# Designing a minibinder for a Bacillaceae MPN domain-containing protein

The target is an MPN domain-containing protein from Bacillaceae.

Target sequence: MTKDKLIIPESCYKVIMEHGRSNLPYESCGLVSGKGRHVQTVWKLVNEIKSDRRYFVGEKVIERTLEQIDKKKEKVIAIYHSHPATEPIPSSYDIVNHPNDELVMMIISYKSDKPQLKCYRVHNKTYNECLFLIDPNS

Starting binder sequence: MSRGERWRLRIREVERDGRIYPLYAFLIENIDDPSLIPVKAFLFENGRRRDFNFVASSEEELERKLRRELARYGFKLLR

Computed backbone of the complex, before any changes:
Amino acid sequence: MTKDKLIIPESCYKVIMEHGRSNLPYESCGLVSGKGRHVQTVWKLVNEIKSDRRYFVGEKVIERTLEQIDKKKEKVIAIYHSHPATEPIPSSYDIVNHPNDELVMMIISYKSDKPQLKCYRVHNKTYNECLFLIDPNS
Amino acid sequence: MSRGERWRLRIREVERDGRIYPLYAFLIENIDDPSLIPVKAFLFENGRRRDFNFVASSEEELERKLRRELARYGFKLLR
């Protein structure tokens, strides 16, 4: 059940996509929270470095965000970042720095004109695709 | 890793009285002594932050000290 398909509201997908587009040519990043496999909230973070291959967010910013997630009675489901110029495939840096194997890694790529989202679970220096559905907004 | 303040975040699970809490653990780089791993760990219980801070010199010691700090307040580390 916890490894089942991730359900992402179209509105949440659009927030992630536009955040990454507006941050080009640099990487964007953020946290994603919700309940179970259902995404509910996107927490855009400000990448503190100007890099197309790395991101950094200060510890205190992450702490404040985690507090806000707790206040909403949600849990962290995923961490996302963008690849401005490469395929949406985890790098070795992405794998080494992923917080734990229960969080989904979301990567949105702008290598093509049409952004491409991929989701992964990371285990012992390896990864596998995590299926997801973009739920049409009504 | 990113530049500036260097740290890694781990998210663990802990339990007390049948309730499960995410535990957020920041492993902070010690530039003065890289063999040491300062840990800032915390959870939110009923909206209040509880901290479990310590320093470890290995993964094995990190695990032992984390369990000890949690146990002082009745929390059990699940994973």
């Amino acid at each position: 059940m916890t490894k089942d398909k991730l359900i992402i509201p179209e509105s949440c997908y659009k927030v992630i996509m536009e955040h990454g587009r507006s941050n080009l040519p640099y990487e964007s990043c953020g946290l994603v929270s919700g309940k179970g496999r259902h995404v509910q909230t996107v927490w855009k973070l400000v990448n503190e470095i100007k890099s197309d291959r790395r991101y950094f967010v200060g510890e205190k910013v992450i702490e404040r965000t985690l507090e806000q997630i707790d206040k909403k009675k949600e849990k962290v489901i995923a961490i996302y970042h963008s690849h401005p110029a490469t395929e949406p495939i985890p790098s070795s840096y992405d794998i080494v720095n992923h917080p734990n194997d229960e969080l989904v890694m979301m990567i949105i790529s702008y290598k093509s004109d049409k952004p491409q989202l991929k989701c992964y679970r990371v285990h012992n220096k390896t990864y596998n695709e995590c299926l997801f559905l973009i739920d049409p907004n009504s | 890793m990113s530049r500036g303040e260097r740290w890694r975040l781990r998210i663990r699970e802990v339990e007390r009285d049948g309730r499960i809490y995410p535990l957020y653990a920041f492993l902070i780089e010690n530039i003065d002594d890289p063999s040491l791993i300062p840990v800032k760990a915390f959870l939110f219980e009923n909206g209040r932050r509880r901290d479990f801070n310590f320093v470890a010199s290995s993964e094995e010691e990190l695990e032992r000290k984390l369990r000890r700090e949690l146990a002082r307040y009745g929390f059990k580390l699940l994973r």

All structures here are computer models, and every effect on binding is predicted from them rather than measured.

1. How does the starting design, the first incumbent, respond to Glu5Pro, Tyr24Met, Ile28Tyr and Lys40Glu? These replacements are predicted to impair binding greatly and are dropped. In the incumbent, Lys40 on the third strand forms salt bridges with the target's Glu59 and Glu63, and the binder's Tyr24 rests on target Leu66. A glutamate facing those acids would probably be repelled, but the mutant cannot be placed reliably enough to check.

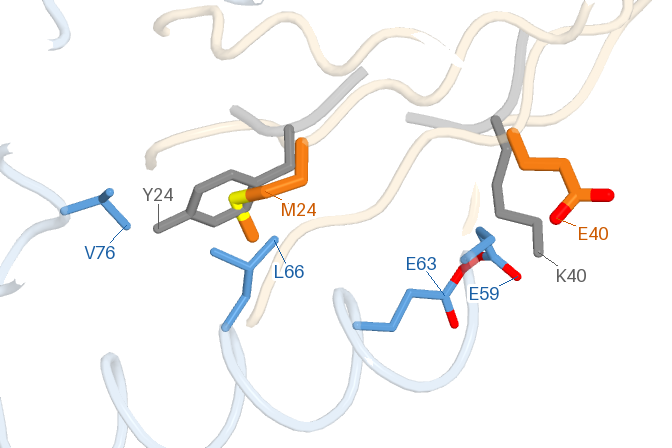
Lys40Glu and Tyr24Met, with old side chains in gray, new ones in orange, and target Glu59, Glu63, Leu66 and Val76 in blue. In every panel, a dashed line is a polar contact in that particular model; the description keeps to bonds found in a majority of the models.

2. What do Leu9Phe and Val14Ala, both on the binder's first strand, do? They are predicted to leave binding about the same, so the incumbent stays. Leu9 only grazes the target's Ile62 and Pro99, whereas the larger Phe9 lies against them and reaches target Leu66. The binder shifts, and its Ile11 gains a backbone hydrogen bond with target Pro99, while its Ser2 leaves target Phe56. Binder position 14 makes no lasting contact. The added contacts do not explain the unchanged result.

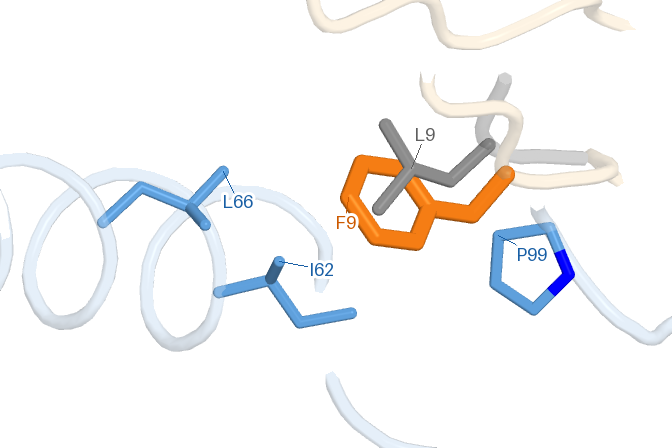
Leu9Phe beside target Ile62, Leu66 and Pro99.

3. What follows from Pro22Phe on the second strand and Asn46Gly in a loop? The pair is predicted to impair binding and is not kept. Neither original residue holds a steady contact, and the new Phe22 meets target Lys75. The contacts offer no clear cause, though losing a proline and adding a glycine might make the binder more flexible.

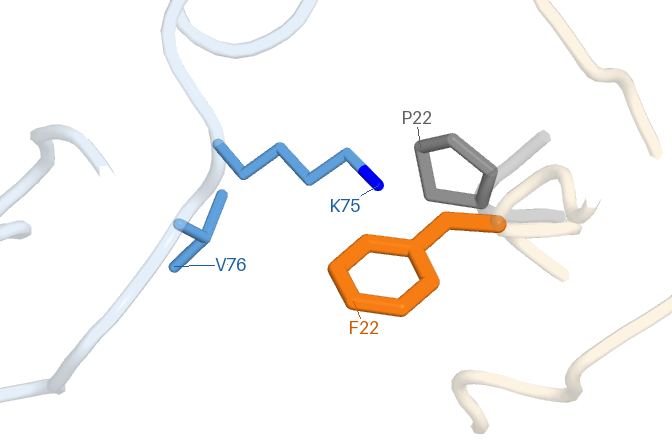
Pro22Phe near target Lys75 and Val76.

4. How does a mutant with Trp7Arg, Leu9Phe, Ile31Leu and Asn46Asp fare? Predicted binding is essentially unchanged, and the incumbent remains. The binder's Trp7 covers target Phe56, Gly58, Glu59 and Ile62 and hydrogen-bonds to the backbone of target Val57; Arg7 merely brushes that glutamate. Phe9 again reaches the target's Ile62, Leu66 and Pro99, which may offset the loss. The other replacements lie in loops without steady target contacts.

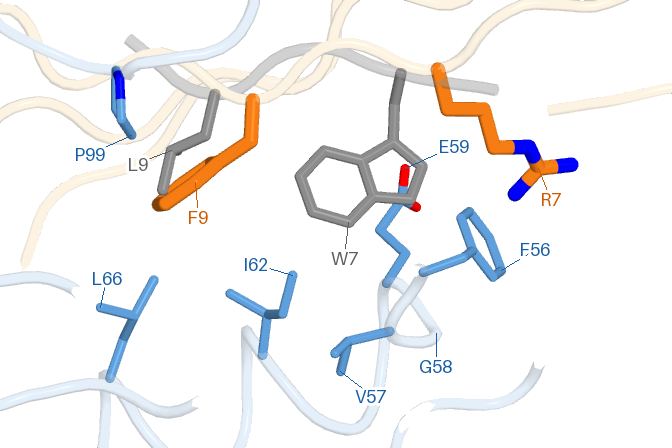
Trp7Arg and Leu9Phe with target Phe56 to Glu59, Ile62, Leu66 and Pro99.

5. What is the effect of Ile11Gln with Tyr24Phe? This mutant is predicted to impair binding severely and is discarded. The binder's Ile11 touches target Leu103 and hydrogen-bonds through its backbone to target Asn100. Polar Gln11 engages target Val76 instead, and the binder's Trp7 leaves target Phe56 and meets Pro99, suggesting a displaced first strand. Phe24 keeps target Leu66 and adds Asp70, although a cost from its missing hydroxyl cannot be excluded.

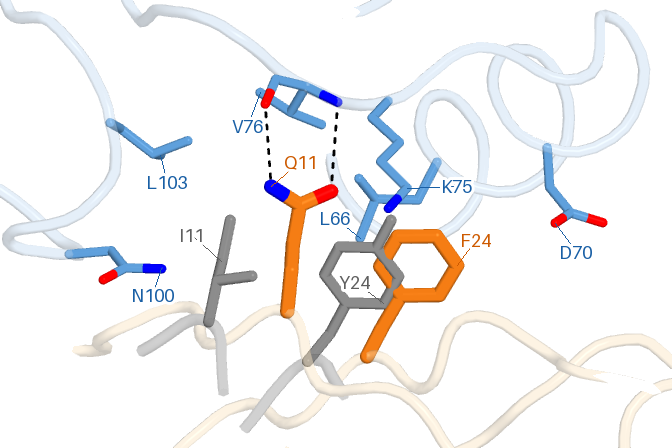
Ile11Gln and Tyr24Phe with target Leu66, Asp70, Val76, Asn100 and Leu103.

6. What happens with Met1Leu, Trp7His, Leu9Phe and Asp17Asn? Together they are predicted to improve binding, and this mutant becomes the incumbent. Like tryptophan, His7 has a ring nitrogen that can donate a hydrogen bond, and it keeps the bond to target Val57 and the packing on Phe56, Gly58 and Glu59. It gives up target Ile62, which Phe9 covers along with Leu66 and Pro99. The binder shifts, its Arg10 bonding to the backbone of target Val96 and its Ile11 pairing with the backbone of target Pro99. Its Leu1 and Asn17 make no steady contact. A smaller ring at 7 may complement a larger one at 9, but no replacement is tested alone.

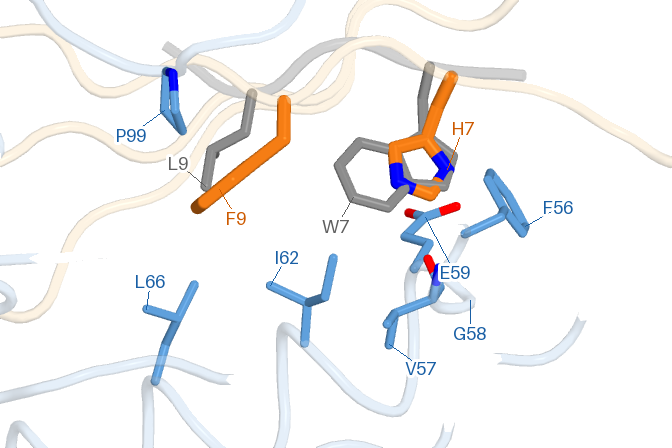
Trp7His and Leu9Phe with target Phe56 to Glu59, Ile62, Leu66 and Pro99.

7. How do Glu5Leu, Arg12Ala, Tyr24Phe and Lys40Tyr affect the new incumbent? They are predicted to impair binding sharply, so none is retained. The binder's Glu5 and Arg12 had only marginal contacts, and its Phe24 still meets target Leu66. Uncharged Tyr40, however, loses the salt bridges to target Glu59 and Glu63, and the binder's His7 loses its bond to target Val57. Removing a positive charge opposite this acidic helix is a plausible cause.

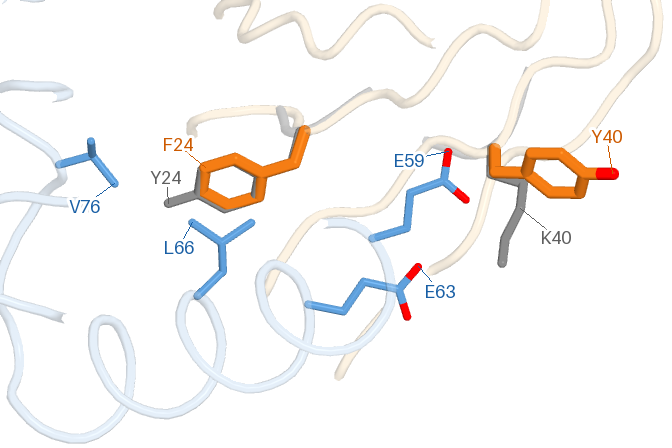
Tyr24Phe and Lys40Tyr with target Glu59, Glu63, Leu66 and Val76.

8. What comes of Asp32Lys in a binder loop and Glu61Asp in its helix? The pair is predicted to improve binding and joins the incumbent. Neither position touches the target steadily, before or after, and the binder's Arg79 loses its salt bridge to target Glu102. The contacts do not explain the gain; a more positive binder might suit the acidic site at long range.

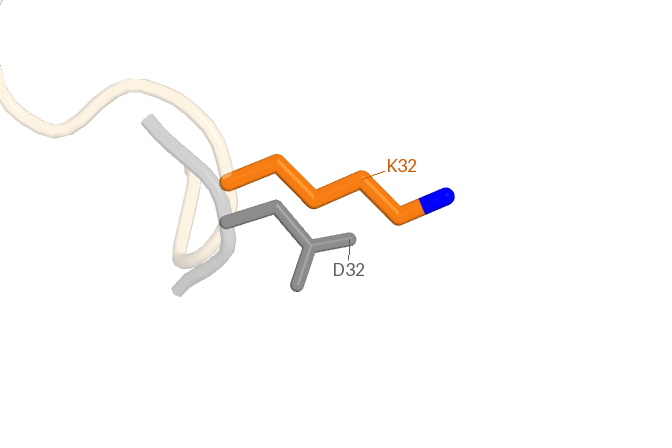
Asp32Lys, with no target residue close enough to be drawn.

9. How does binding respond to His7Leu, Phe9Ile, Pro34Ser and Phe44Tyr? The set is predicted to impair it greatly, and the incumbent stands. Leu7 has no side-chain donor for target Val57 and retains only target Glu59, while Ile9 reaches only target Ile62. The binder's Arg10 and Ile11 lose their bonds to target Val96 and Pro99. Its more polar Tyr44 leaves target Leu66, and its position 34 stays out of contact. The rings at 7 and 9 may help seat the whole first strand.

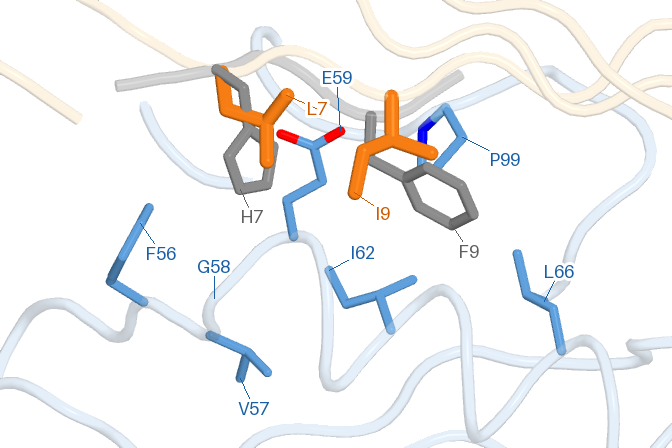
His7Leu and Phe9Ile with target Phe56 to Glu59, Ile62, Leu66 and Pro99.

10. What about His7Ile, Arg10Ile, Phe26Asn and Gly47Ala? This combination is predicted to impair binding severely and is set aside. Ile7 and Ile10 lose the hydrogen bonds to target Val57 and Val96. The binder's Phe26 spans target Glu59, Ile62 and Glu63, but small, polar Asn26 keeps only the first, and the binder's Lys40 loses its bridge to Glu63. Position 47 just skims target Asp70 either way. Several losses probably add up.

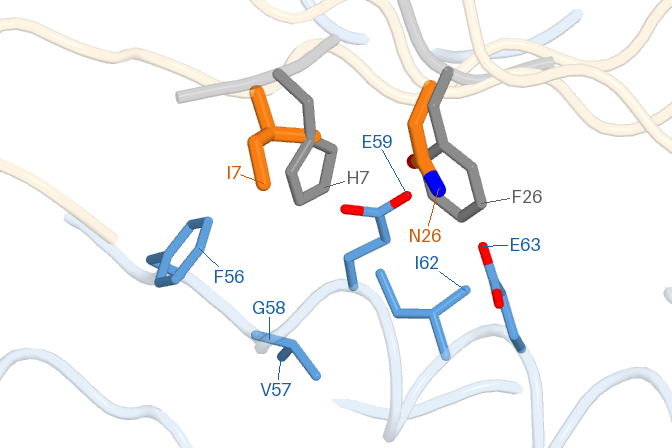
His7Ile and Phe26Asn with target Phe56 to Glu59, Ile62 and Glu63.

11. Where do Arg10Pro, Phe26Ala, Phe44Leu and Arg79Glu lead? They are predicted to impair binding greatly, leaving the incumbent in place. No dependable model of the complex emerges, so only the old contacts offer clues. Proline could distort the first strand where Arg10 meets target Val96 and Pro99. Ala26 and Leu44 remove rings that cover the target's helix from Glu59 to Asp70, and Glu79 could put like charge near target Glu102.

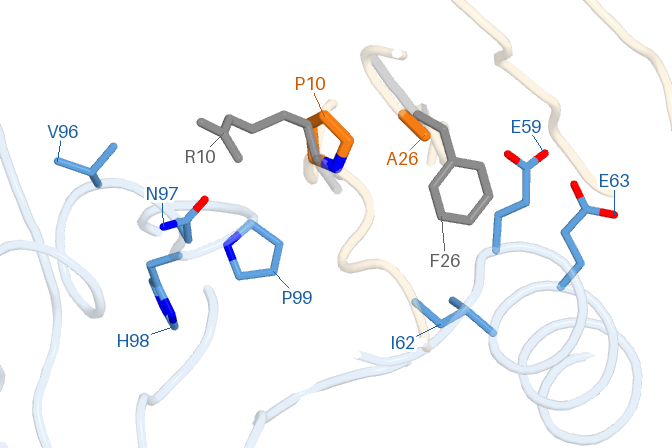
Arg10Pro and Phe26Ala laid onto the incumbent's pose, with target Glu59, Ile62, Glu63 and Val96 to Pro99.

12. What difference do Glu5Met and Ile11Leu make? They are predicted to impair binding sharply and are dropped. Binder position 5 remains peripheral. Ile11 nestles against target Val76, Pro99 and Leu103; Leu11 keeps the backbone hydrogen bonds but leans on target Asn100 instead. The binder's Phe9 also loses target Ile62, and its Arg10 loses target Val96 and Pro99. Isoleucine branches closer to the backbone than leucine, so shape may matter here as well as hydrophobicity.

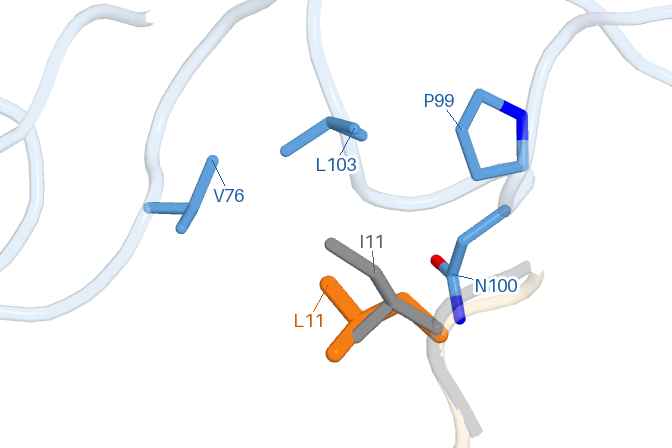
Ile11Leu among target Val76, Pro99, Asn100 and Leu103.

13. How do Leu1Thr and Phe26Tyr compare with the incumbent? They are predicted to impair binding, so the incumbent holds. Its Leu1 now rests on target Ile49, a contact that Thr1 lacks. Tyr26 keeps target Glu59 and Glu63 but loses Ile62, and the binder's His7 slips off target Gly58 and Glu59. The added hydroxyl may fit poorly beside a nonpolar patch, though either replacement could be responsible.

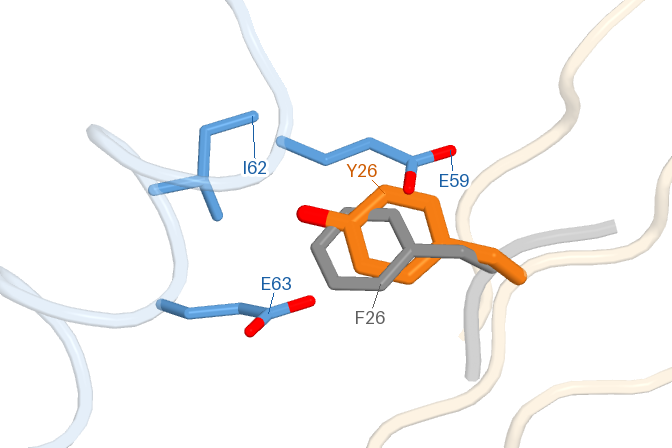
Phe26Tyr beside target Glu59, Ile62 and Glu63.

14. What results from Leu1Trp, Phe9Val, Pro22Asp and Phe42Asn? The replacements are predicted to impair binding severely and are not adopted. The mutant's position on the target is uncertain. In the incumbent, Phe9 bridges target Ile62, Leu66 and Pro99, and Phe42 lies on target Glu63 and Leu66. Short valine and polar asparagine would probably cover this surface poorly, and the contact between binder position 1 and target Ile49 may also suffer.

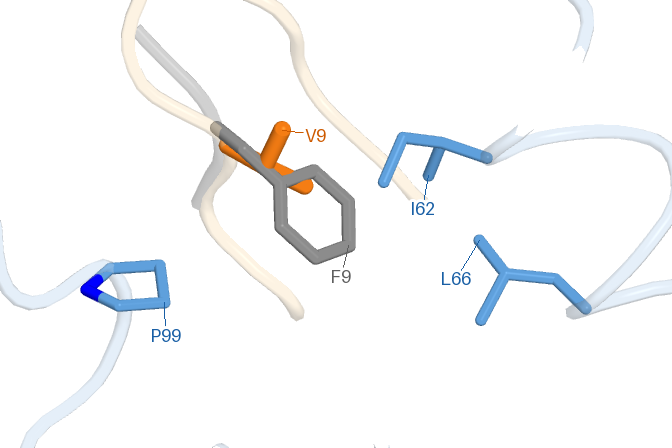
Phe9Val with target Ile62, Leu66 and Pro99.

15. What do Leu1Met, His7Pro, Arg16Lys and Asn46Asp bring? They are predicted to impair binding greatly, and the incumbent is kept. Pro7 still touches target Phe56 but loses Gly58 and Glu59, and it cannot donate a hydrogen bond to target Val57. Met1 lets go of target Ile49, while binder positions 16 and 46 have no lasting contacts. Proline, which also suits strands poorly, is the likeliest cause.

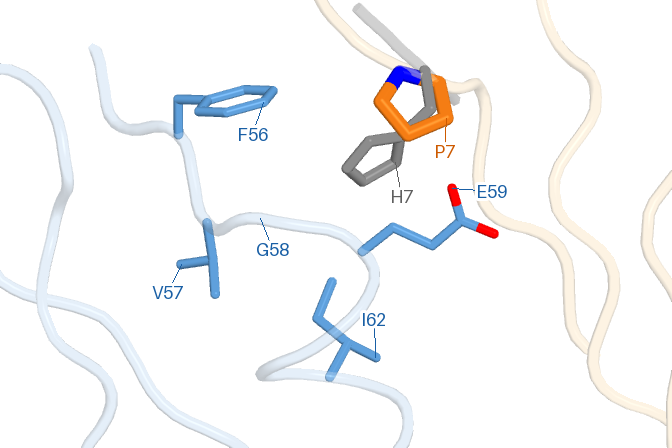
His7Pro with target Phe56 to Glu59 and Ile62.

16. How does a mutant carrying Phe9Tyr, Arg12Asn, Phe26Ala and Arg49Met perform? Its replacements are predicted to impair binding sharply and are discarded. With no trustworthy placement, the reasons are conjecture. Met49 cannot form the salt bridge that Arg49 makes with target Glu63, Ala26 removes a ring from target Ile62, and Tyr9 brings a hydroxyl to a nonpolar patch.

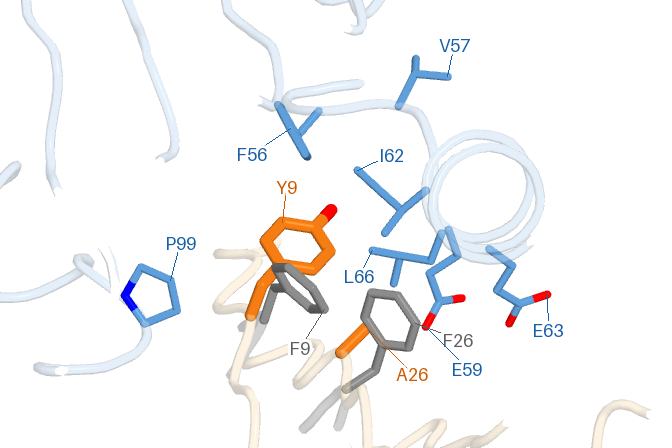
Phe9Tyr and Phe26Ala with target residues including Glu59, Ile62, Glu63, Leu66 and Pro99.

17. What is the outcome of Glu5Lys, Arg6Gln, Lys40His and Phe42Arg? They are predicted to impair binding greatly, so the incumbent stays. The modelled complex is again unreliable. The incumbent's Glu5 and Arg6 only graze target Phe56, which points toward the other replacements. Shorter, mostly neutral His40 would likely lose the bridges to target Glu59 and Glu63, and Arg42 puts a charge where a ring covered target Leu66.

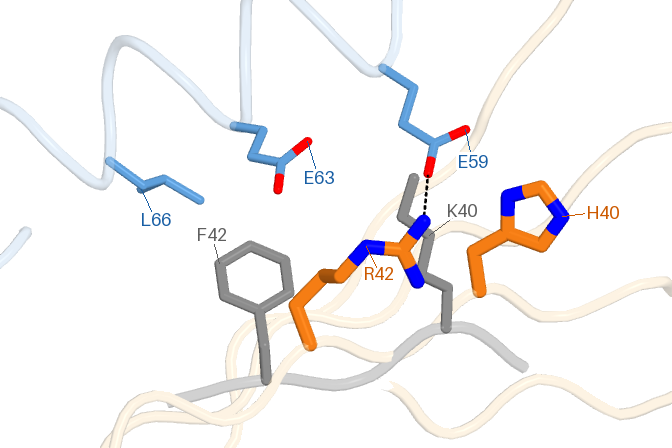
Phe42Arg and Lys40His with target Glu59, Glu63 and Leu66.

The best design overall is mutant 8, which carries Met1Leu, Trp7His, Leu9Phe, Asp17Asn, Asp32Lys and Glu61Asp. It is predicted to bind far better than the starting design, and its interface is modelled with confidence.

Final binder sequence: LSRGERHRFRIREVERNGRIYPLYAFLIENIKDPSLIPVKAFLFENGRRRDFNFVASSEEDLERKLRRELARYGFKLLR

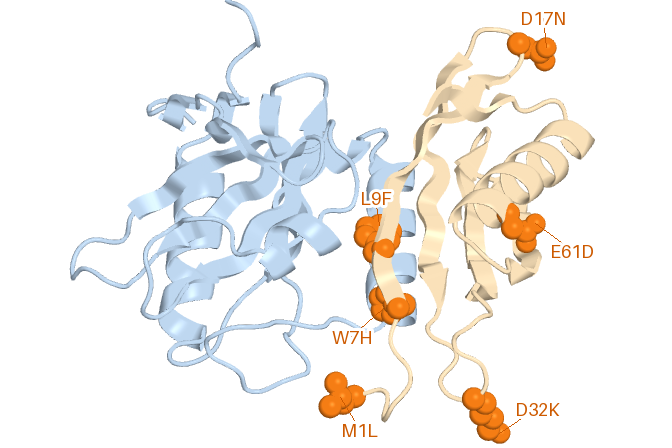
The final complex, with the target in pale blue, the binder in pale orange and side chains that differ from the start as orange spheres.

The predictions favor a binder sheet that lays aromatic rings along the target's helix from Glu59 to Asp70. The binder's Tyr24, Phe26, Phe42 and Phe44 cover the surface around target Ile62 and Leu66, while its positively charged Lys40 pairs with target Glu59 and Glu63, and its Arg49 with Glu63.

On the binder's first strand, they favor a hydrogen-bonding ring such as His7 beside target Val57, together with Phe9 across target Ile62, Leu66 and Pro99. The binder's Arg10 reaches the backbone of target Val96, and its branched Ile11 fits against target Val76, Pro99 and Leu103 while bonding through its backbone to the target's loop.

The predictions disfavor removing the positive charge at binder position 40, putting smaller or more polar side chains in place of the interface phenylalanines, introducing proline at 7 or 10, and exchanging Ile11 even for leucine. Because every mutant combines replacements, each of these preferences is an inference about one position from several changes.